Tuning a nanobody against a DUF2283 protein

The target is a DUF2283 domain-containing protein from Methanosarcinales: MRIKVDLESDALYFRISEDPIEESEEISKGLILDYDAKGKVIGIEILDVKGKFKIEDLTGLKLELPTIAKAEA

The starting binder is this nanobody: QVQLVESGGGLVQPGGSLRLSCVASGFTFSRTSDNWFRQAPGKEREFVAGVDSVFDTTYYADSVKGRFTVSRDDAKNTVYLQMNSLKPEDTGVYYCKRHIYGRILILWGQGTQVTVSS

Predicted structure:
Amino acid sequence: MRIKVDLESDALYFRISEDPIEESEEISKGLILDYDAKGKVIGIEILDVKGKFKIEDLTGLKLELPTIAKAEA
Amino acid sequence: QVQLVESGGGLVQPGGSLRLSCVASGFTFSRTSDNWFRQAPGKEREFVAGVDSVFDTTYYADSVKGRFTVSRDDAKNTVYLQMNSLKPEDTGVYYCKRHIYGRILILWGQGTQVTVSS
Repeated sequence: MRIKVDLESDALYFRISEDPIEESEEISKGLILDYDAKGKVIGIEILDVKGKFKIEDLTGLKLELPTIAKAEA
Repeated sequence: QVQLVESGGGLVQPGGSLRLSCVASGFTFSRTSDNWFRQAPGKEREFVAGVDSVFDTTYYADSVKGRFTVSRDDAKNTVYLQMNSLKPEDTGVYYCKRHIYGRILILWGQGTQVTVSS
């Protein structure tokens, strides 16, 4: 998964998989879901990031992984 | 009005090469996810290759890896698909598709025919 904070466009992007984006839907104001051809969510776009978050809260990331490390060895 | 226009298709012998272009007219967006798809007669449209300008990544269907290369030229507002070592199974209509980040806007081109035949 890739995550990008783009302060120039005032957006936060998540790319969950690299499958092609087939459709997009704004499910609420400033929240866009991107779907693959099977209807799975593969991207999330959050607009108006400066209005929704304290930017300081976006500079750190703690990824708490479940037991997926067993599958990858 | 915003359009994608594909070009560069044609008839080529097996083992040959073609370079497809997808030109976006009427605007410039720097944050896009651009994809090439193809559809052979009687088959479903399938993903071929993609390039993402936000994450600076490229990705390919397994059937074209090592043979096809996708790229962007932002100065010309164009996405390319370089197709090498073409096979008859690569025959079909090739479409470019553009998702524009931050908008509910997905654009398709009209398609360009690629025929690989001896």

The site runs across several target strands and their loops. It includes a basic group (R2, K4, R15) around Y13, a nonpolar stretch at P20 and I21, and many acids, among them D6, E8, E22 and E45. The nanobody meets it with its three binding loops, CDR1 to CDR3, and part of its framework. Numbering is sequential along each chain and follows no antibody scheme. All structures and outcomes here are computed predictions, with no experiment behind them. Each mutant is made from the best design so far, the incumbent, and compared with it.

What does Y101E do in CDR3? It is predicted to weaken binding greatly, so the starting design stays. The tyrosine lies against target Y13 and E45, and the mutant cannot be placed reliably. Trading a ring for a negative charge beside E45 plausibly costs packing and adds repulsion.

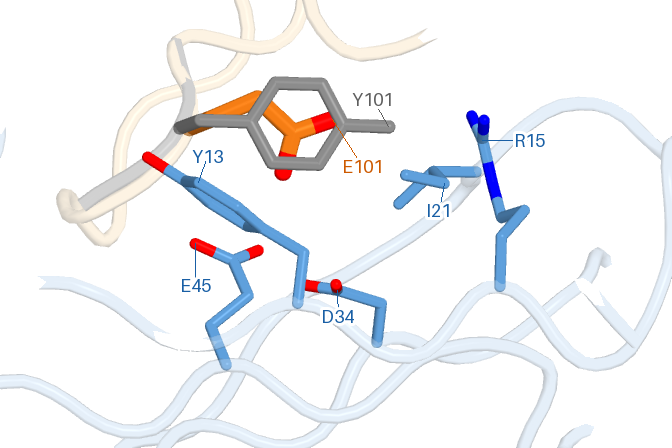
Y101E, with the old side chain in gray, the new one in orange, and target Y13, R15, I21, D34 and E45 in blue. These views use one predicted model apiece and draw its polar contacts as dashes; the text follows the consensus of the predictions, so the two can differ.

How does T32V+S33E fare in CDR1? It is predicted to strengthen binding and becomes the incumbent. S33 only grazes target R15 and I21, whereas E33 forms a salt bridge with R15 and a hydrogen bond to the I21 backbone. Binder Y59 gives up its own bond to R15. Position 32 makes no lasting contact either way, so the glutamate is the likelier contributor, though neither replacement is tested alone.

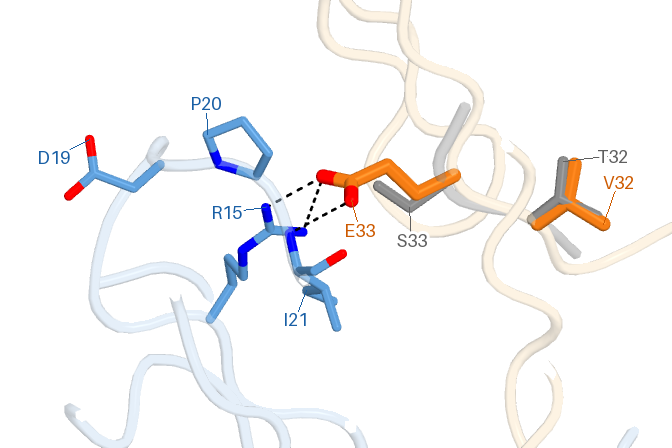
T32V+S33E with target R15, D19, P20 and I21.

What about R31K+Y59K, in CDR1 and CDR2? Predicted binding is about unchanged, and the incumbent stays. R31 forms salt bridges with target D6 and E8 and rests against S9, while lysine keeps only the D6 bridge. Position 59 touches target E18 with either side chain. The E8 bridge appears dispensable in this combination.

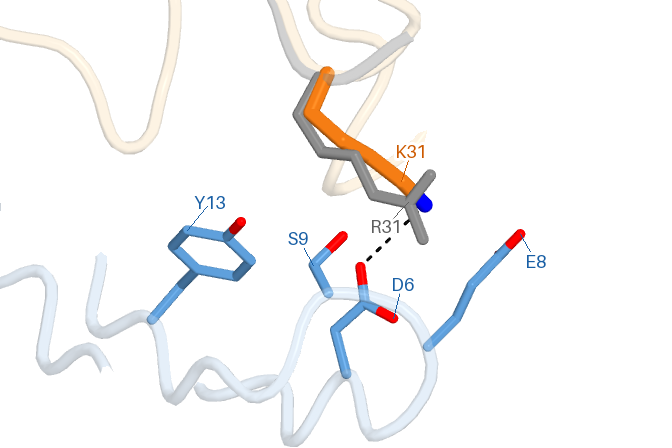
R31K with target D6, E8, S9 and Y13.

What happens with R31I alone? This replacement is predicted to weaken binding and is dropped. Isoleucine loses both salt bridges and merely brushes target S9 and Y13. A branched hydrocarbon is probably a poor match for such a polar patch.

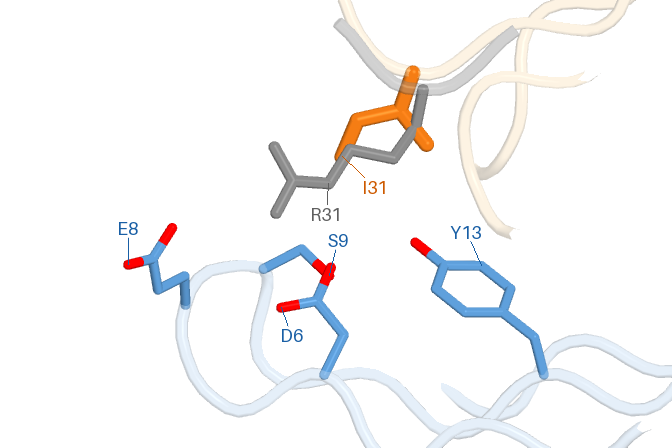
R31I beside target D6, E8, S9 and Y13.

And R31H? Histidine is predicted to weaken binding, so arginine remains. The ring hydrogen bonds to target D6 and leans on Y13, but the salt bridges go, as does the packing of binder V54 against target K4. The new contacts apparently do not repay these losses.

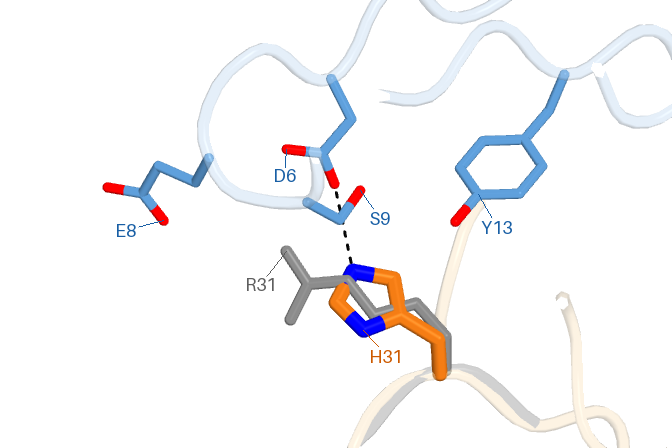
R31H near target D6, E8, S9 and Y13.

What comes of Y101L+G102V in CDR3? The pair is predicted to weaken binding sharply and is discarded. In the incumbent, Y101 rests on target Y13 and E45 and hydrogen bonds to R15, while the G102 backbone bonds to E45. The mutant has no dependable binding position. Leucine cannot supply tyrosine's hydrogen bond, and valine restricts the backbone, so either could be responsible.

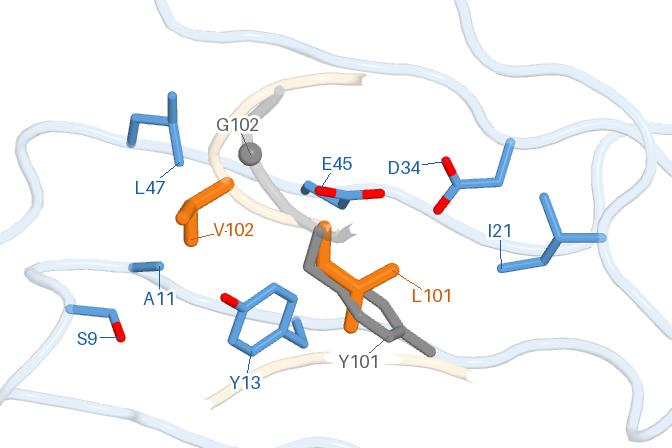
Y101L+G102V with target residues including Y13, E45 and L47.

How about F55M+G102D, in CDR2 and CDR3? This mutant is predicted to weaken binding greatly and is set aside. F55 spreads over target R2, I3, K4, Y13 and R15, but methionine misses I3 and K4. D102 keeps the backbone bond and reaches target Y13 and L47, yet puts its negative charge near E45. Thinner packing and repulsion may both contribute.

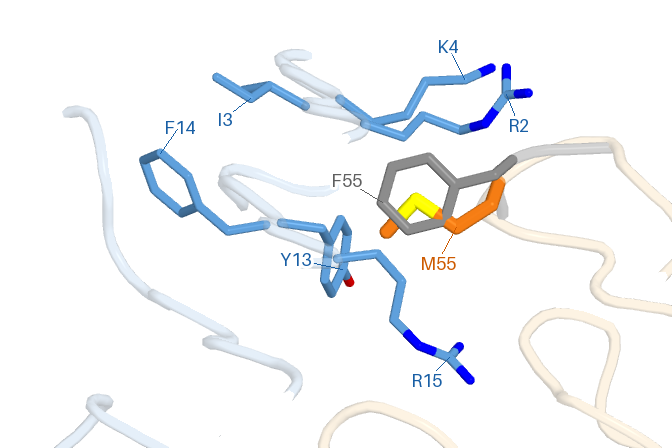
F55M with target R2, I3, K4, Y13, F14 and R15.

What does H99Y do in CDR3? It is predicted to strengthen binding and joins T32V+S33E in the incumbent. Histidine touches target I21 and hydrogen bonds to S24 and E45. Tyrosine retains those partners, packs against S24 and E45, and adds a hydrogen bond to D34. Its longer reach and hydroxyl donor seem well suited to this acidic surface. Elsewhere, binder R45 gains a salt bridge with target E22.

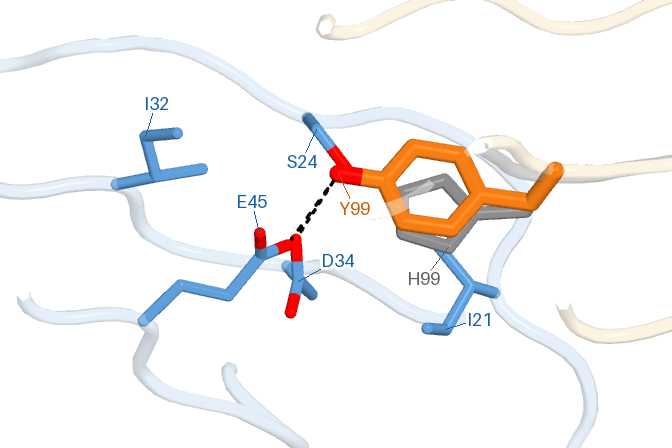
H99Y among target I21, S24, I32, D34 and E45.

What follows from V54F+G102F, in CDR2 and CDR3? Binding is predicted to weaken greatly, and the incumbent holds. Both positions keep their backbone bonds, F54 adds packing on target K4, and F102 touches S9, A11, Y13, E45 and L47. However, binder F37, F55 and T57 lose contact with target P20, I3 and R2, respectively. The rings may gain local contact by shifting the rest of the interface.

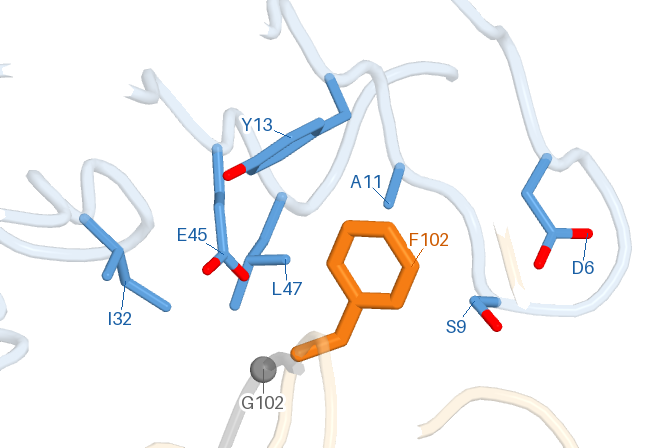
G102F with target residues including S9, A11, Y13, E45 and L47.

Where does F55A+G102I lead? It is predicted to weaken binding severely and is not kept. No trustworthy complex emerges, so the new contacts are unknown. Alanine removes the ring that covers the target strands around Y13, and isoleucine might strain the backbone that bonds to target E45.

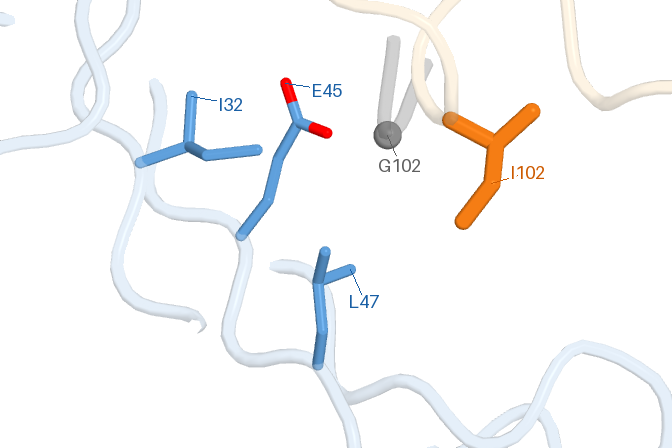
G102I laid onto the earlier design's pose, with target I32, E45 and L47.

What is the effect of R31N+I104D, in CDR1 and CDR3? The mutant is predicted to weaken binding and is dropped. N31 exchanges salt bridges for hydrogen bonds to target D6, S9 and Y13. I104 lies on target S24, E26 and I32. Aspartate bonds to the E26 backbone but leaves I32 and brings like charge near E26, which may explain part of the decline.

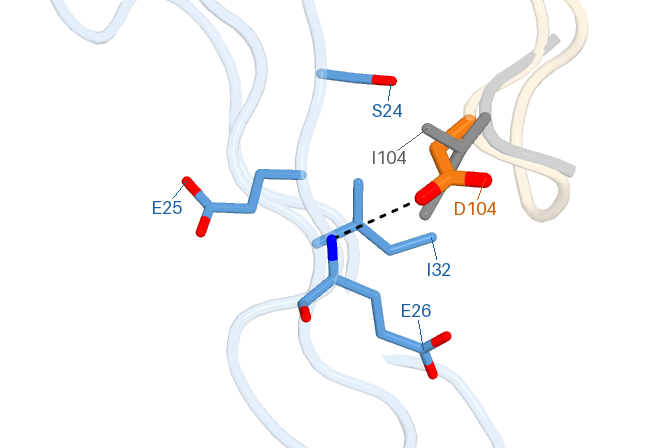
I104D with target S24, E25, E26 and I32.

How does Y99S+Y101F play out in CDR3? It is predicted to weaken binding greatly, so both tyrosines stay. Serine gives up the hydrogen bonds to target S24, D34 and E45 and scarcely reaches I21. F101 preserves the ring's packing but lacks the hydroxyl that bonds to target R15. Salt bridges to target E22 and R15 also disappear, and the cost cannot be divided between the replacements.

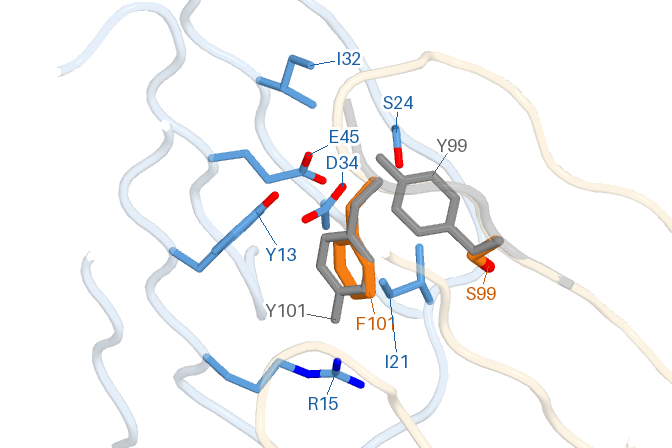
Y99S+Y101F with target residues including R15, I21, S24, D34 and E45.

What about G102Q+I104M in the same loop? This pair is predicted to strengthen binding, and both replacements enter the incumbent. Q102 keeps the backbone bond to target E45, adds hydrogen bonds to S9 and Y13, and touches L47. M104 retains target S24, E26 and I32 and extends to E25. Flexible, uncharged side chains plausibly add contact here without repelling the acids, though their separate shares are unknown.

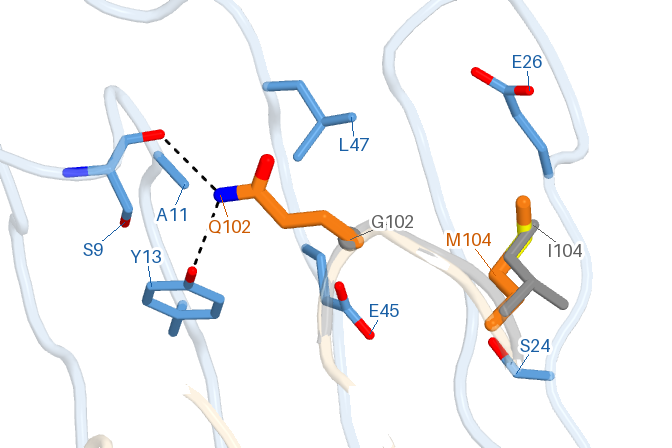
G102Q+I104M with target residues including S9, Y13, S24, E26 and E45.

What does K97A+Y101L do, also in CDR3? It is predicted to weaken binding sharply and is discarded. K97 forms a salt bridge with target E22 and a hydrogen bond to the I21 backbone, and alanine makes neither. L101 still meets target Y13 and E45 but loses I21 and the bond to R15. Both replacements probably loosen the hold around I21.

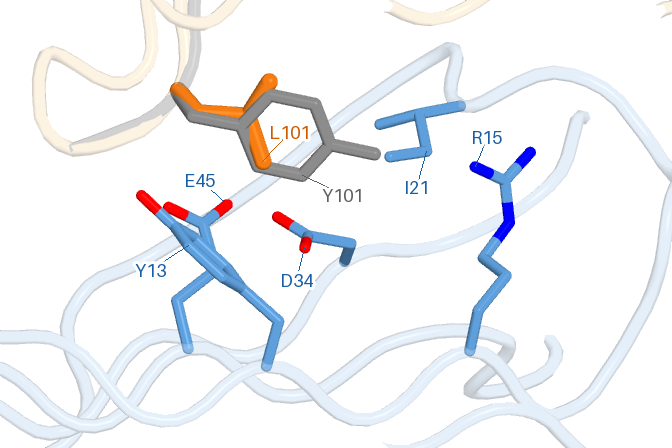
Y101L with target Y13, R15, I21, D34 and E45.

How does R31S+Y59N compare? It is predicted to leave binding about the same, and the incumbent stays. Serine only skims target D6 and Y13, while N59 keeps the contact with E18. The contacts do not explain why losing both salt bridges is tolerated here, but the result argues against a strict need for positive charge at 31.

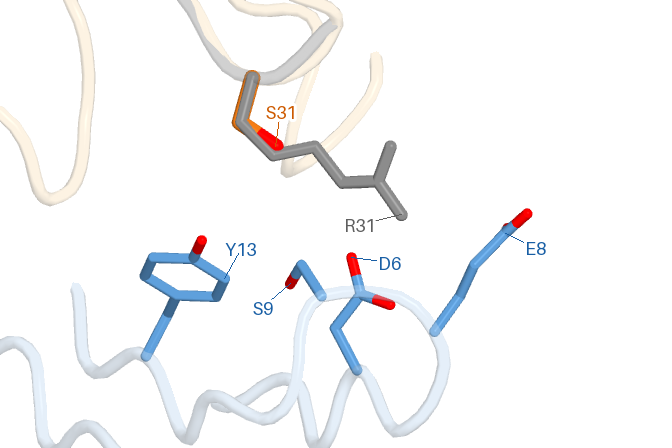
R31S with target D6, E8, S9 and Y13.

What happens with E33G+F55V, in CDR1 and CDR2? Binding is predicted to weaken greatly, and neither replacement is kept. The mutant finds no convincing placement. Glycine removes the acid that pairs with target R15, and valine offers much less surface than F55, whose contacts also include R15. Either loss could matter.

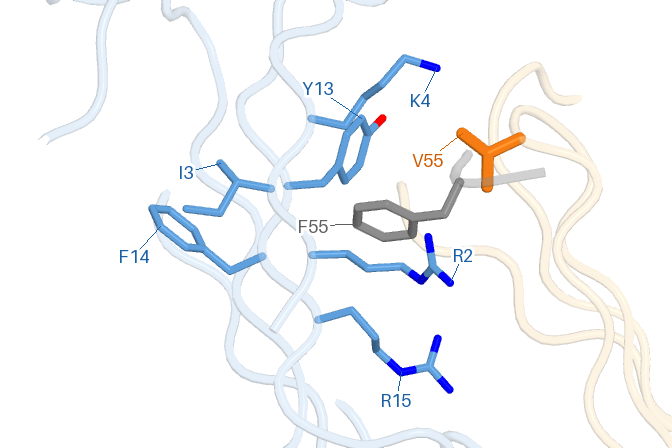
F55V laid onto the earlier design's pose, with target R2, I3, K4, Y13, F14 and R15.

What does E33P+F55Y do at those positions? It is predicted to weaken binding severely, leaving the incumbent in place. The complex is too uncertain to read. Proline cannot form the salt bridge to target R15 and may distort CDR1, while tyrosine adds a hydroxyl to a closely packed ring. Whether F55Y alone is tolerated remains open.

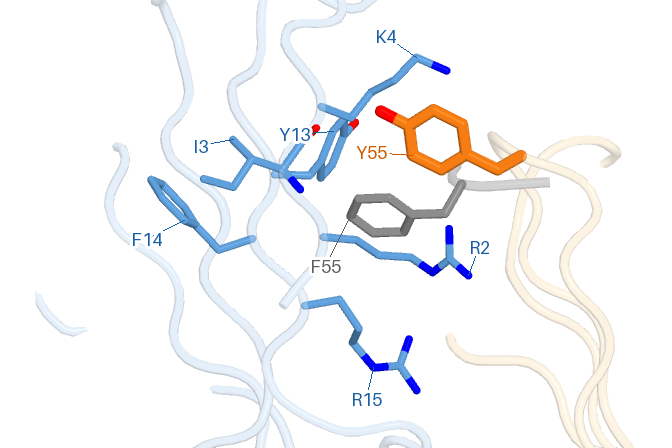
F55Y overlaid on the earlier design's pose, with target R2, I3, K4, Y13, F14 and R15.

How does R31K+Y101Q fare? The mutant is predicted to weaken binding and is dropped. K31 keeps the bridge to target D6, loses E8 and sits near the positive K4. Q101 touches target Y13 and E45 but lets go of I21 and R15. Since R31K is tolerated alongside Y59K, the missing tyrosine is the likelier cause.

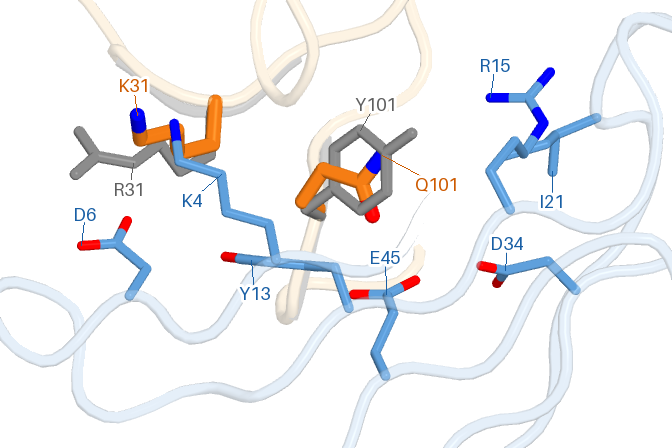
R31K+Y101Q with target residues including K4, D6, Y13, R15 and E45.

And V54Q+Q102Y, in CDR2 and CDR3? It is predicted to weaken binding, so the incumbent stands. Both backbone bonds survive, but Q54 stops packing against target K4, and Y102 trades hydrogen bonds to S9 and Y13 for packing on S9, A11 and E45. Binder F55 also loses target F14 and R15, suggesting that the added bulk disturbs its neighbours.

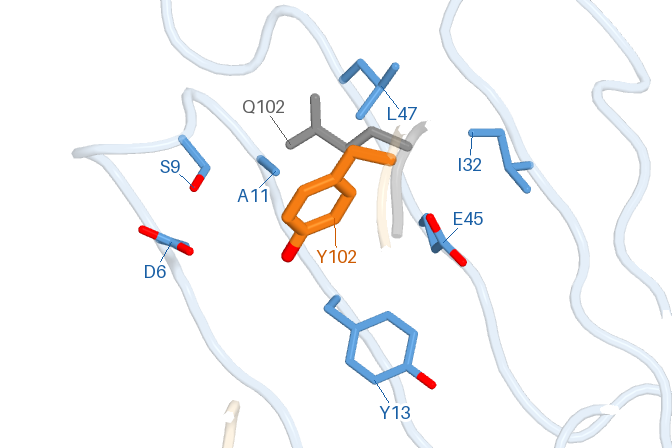
Q102Y with target residues including S9, A11, Y13, E45 and L47.

The best design carries T32V+S33E+H99Y+G102Q+I104M, which together are predicted to strengthen binding greatly over the start, with a confidently modelled interface. Its sequence is: QVQLVESGGGLVQPGGSLRLSCVASGFTFSRVEDNWFRQAPGKEREFVAGVDSVFDTTYYADSVKGRFTVSRDDAKNTVYLQMNSLKPEDTGVYYCKRYIYQRMLILWGQGTQVTVSS

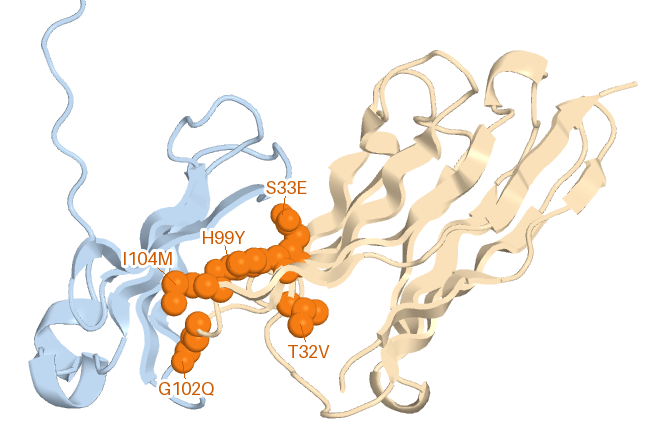
The whole final complex, with the target in pale blue, the binder in pale orange and side chains that differ from the start as orange spheres.

The predictions favor a binder built around three aromatic residues. F55 covers the target strands at R2 to K4 and Y13 to R15. Y99 hydrogen bonds to target S24, D34 and E45, and Y101 lies on Y13, I21 and E45 while bonding to R15. Around them, the favored design matches charges locally, with E33 and D52 facing target R15 and K97 facing E22, while framework F37 and F47 cover target P20. Glutamine at 102 and methionine at 104 are favored as a pair. Arginine suits position 31, although lysine and serine each hold level when accompanied by a replacement at 59.

The predictions disfavor isoleucine or histidine at 31 and every tested loss of Y101. They also disfavor mutants that put acids near target E45 or E26, replace E33, F55 or K97, shrink Y99, or place an aromatic or beta-branched residue at 102. Most of those warnings come from paired replacements, so they are less certain for any single position. Overall, the favored changes add well-matched polar contacts while leaving the aromatic packing intact.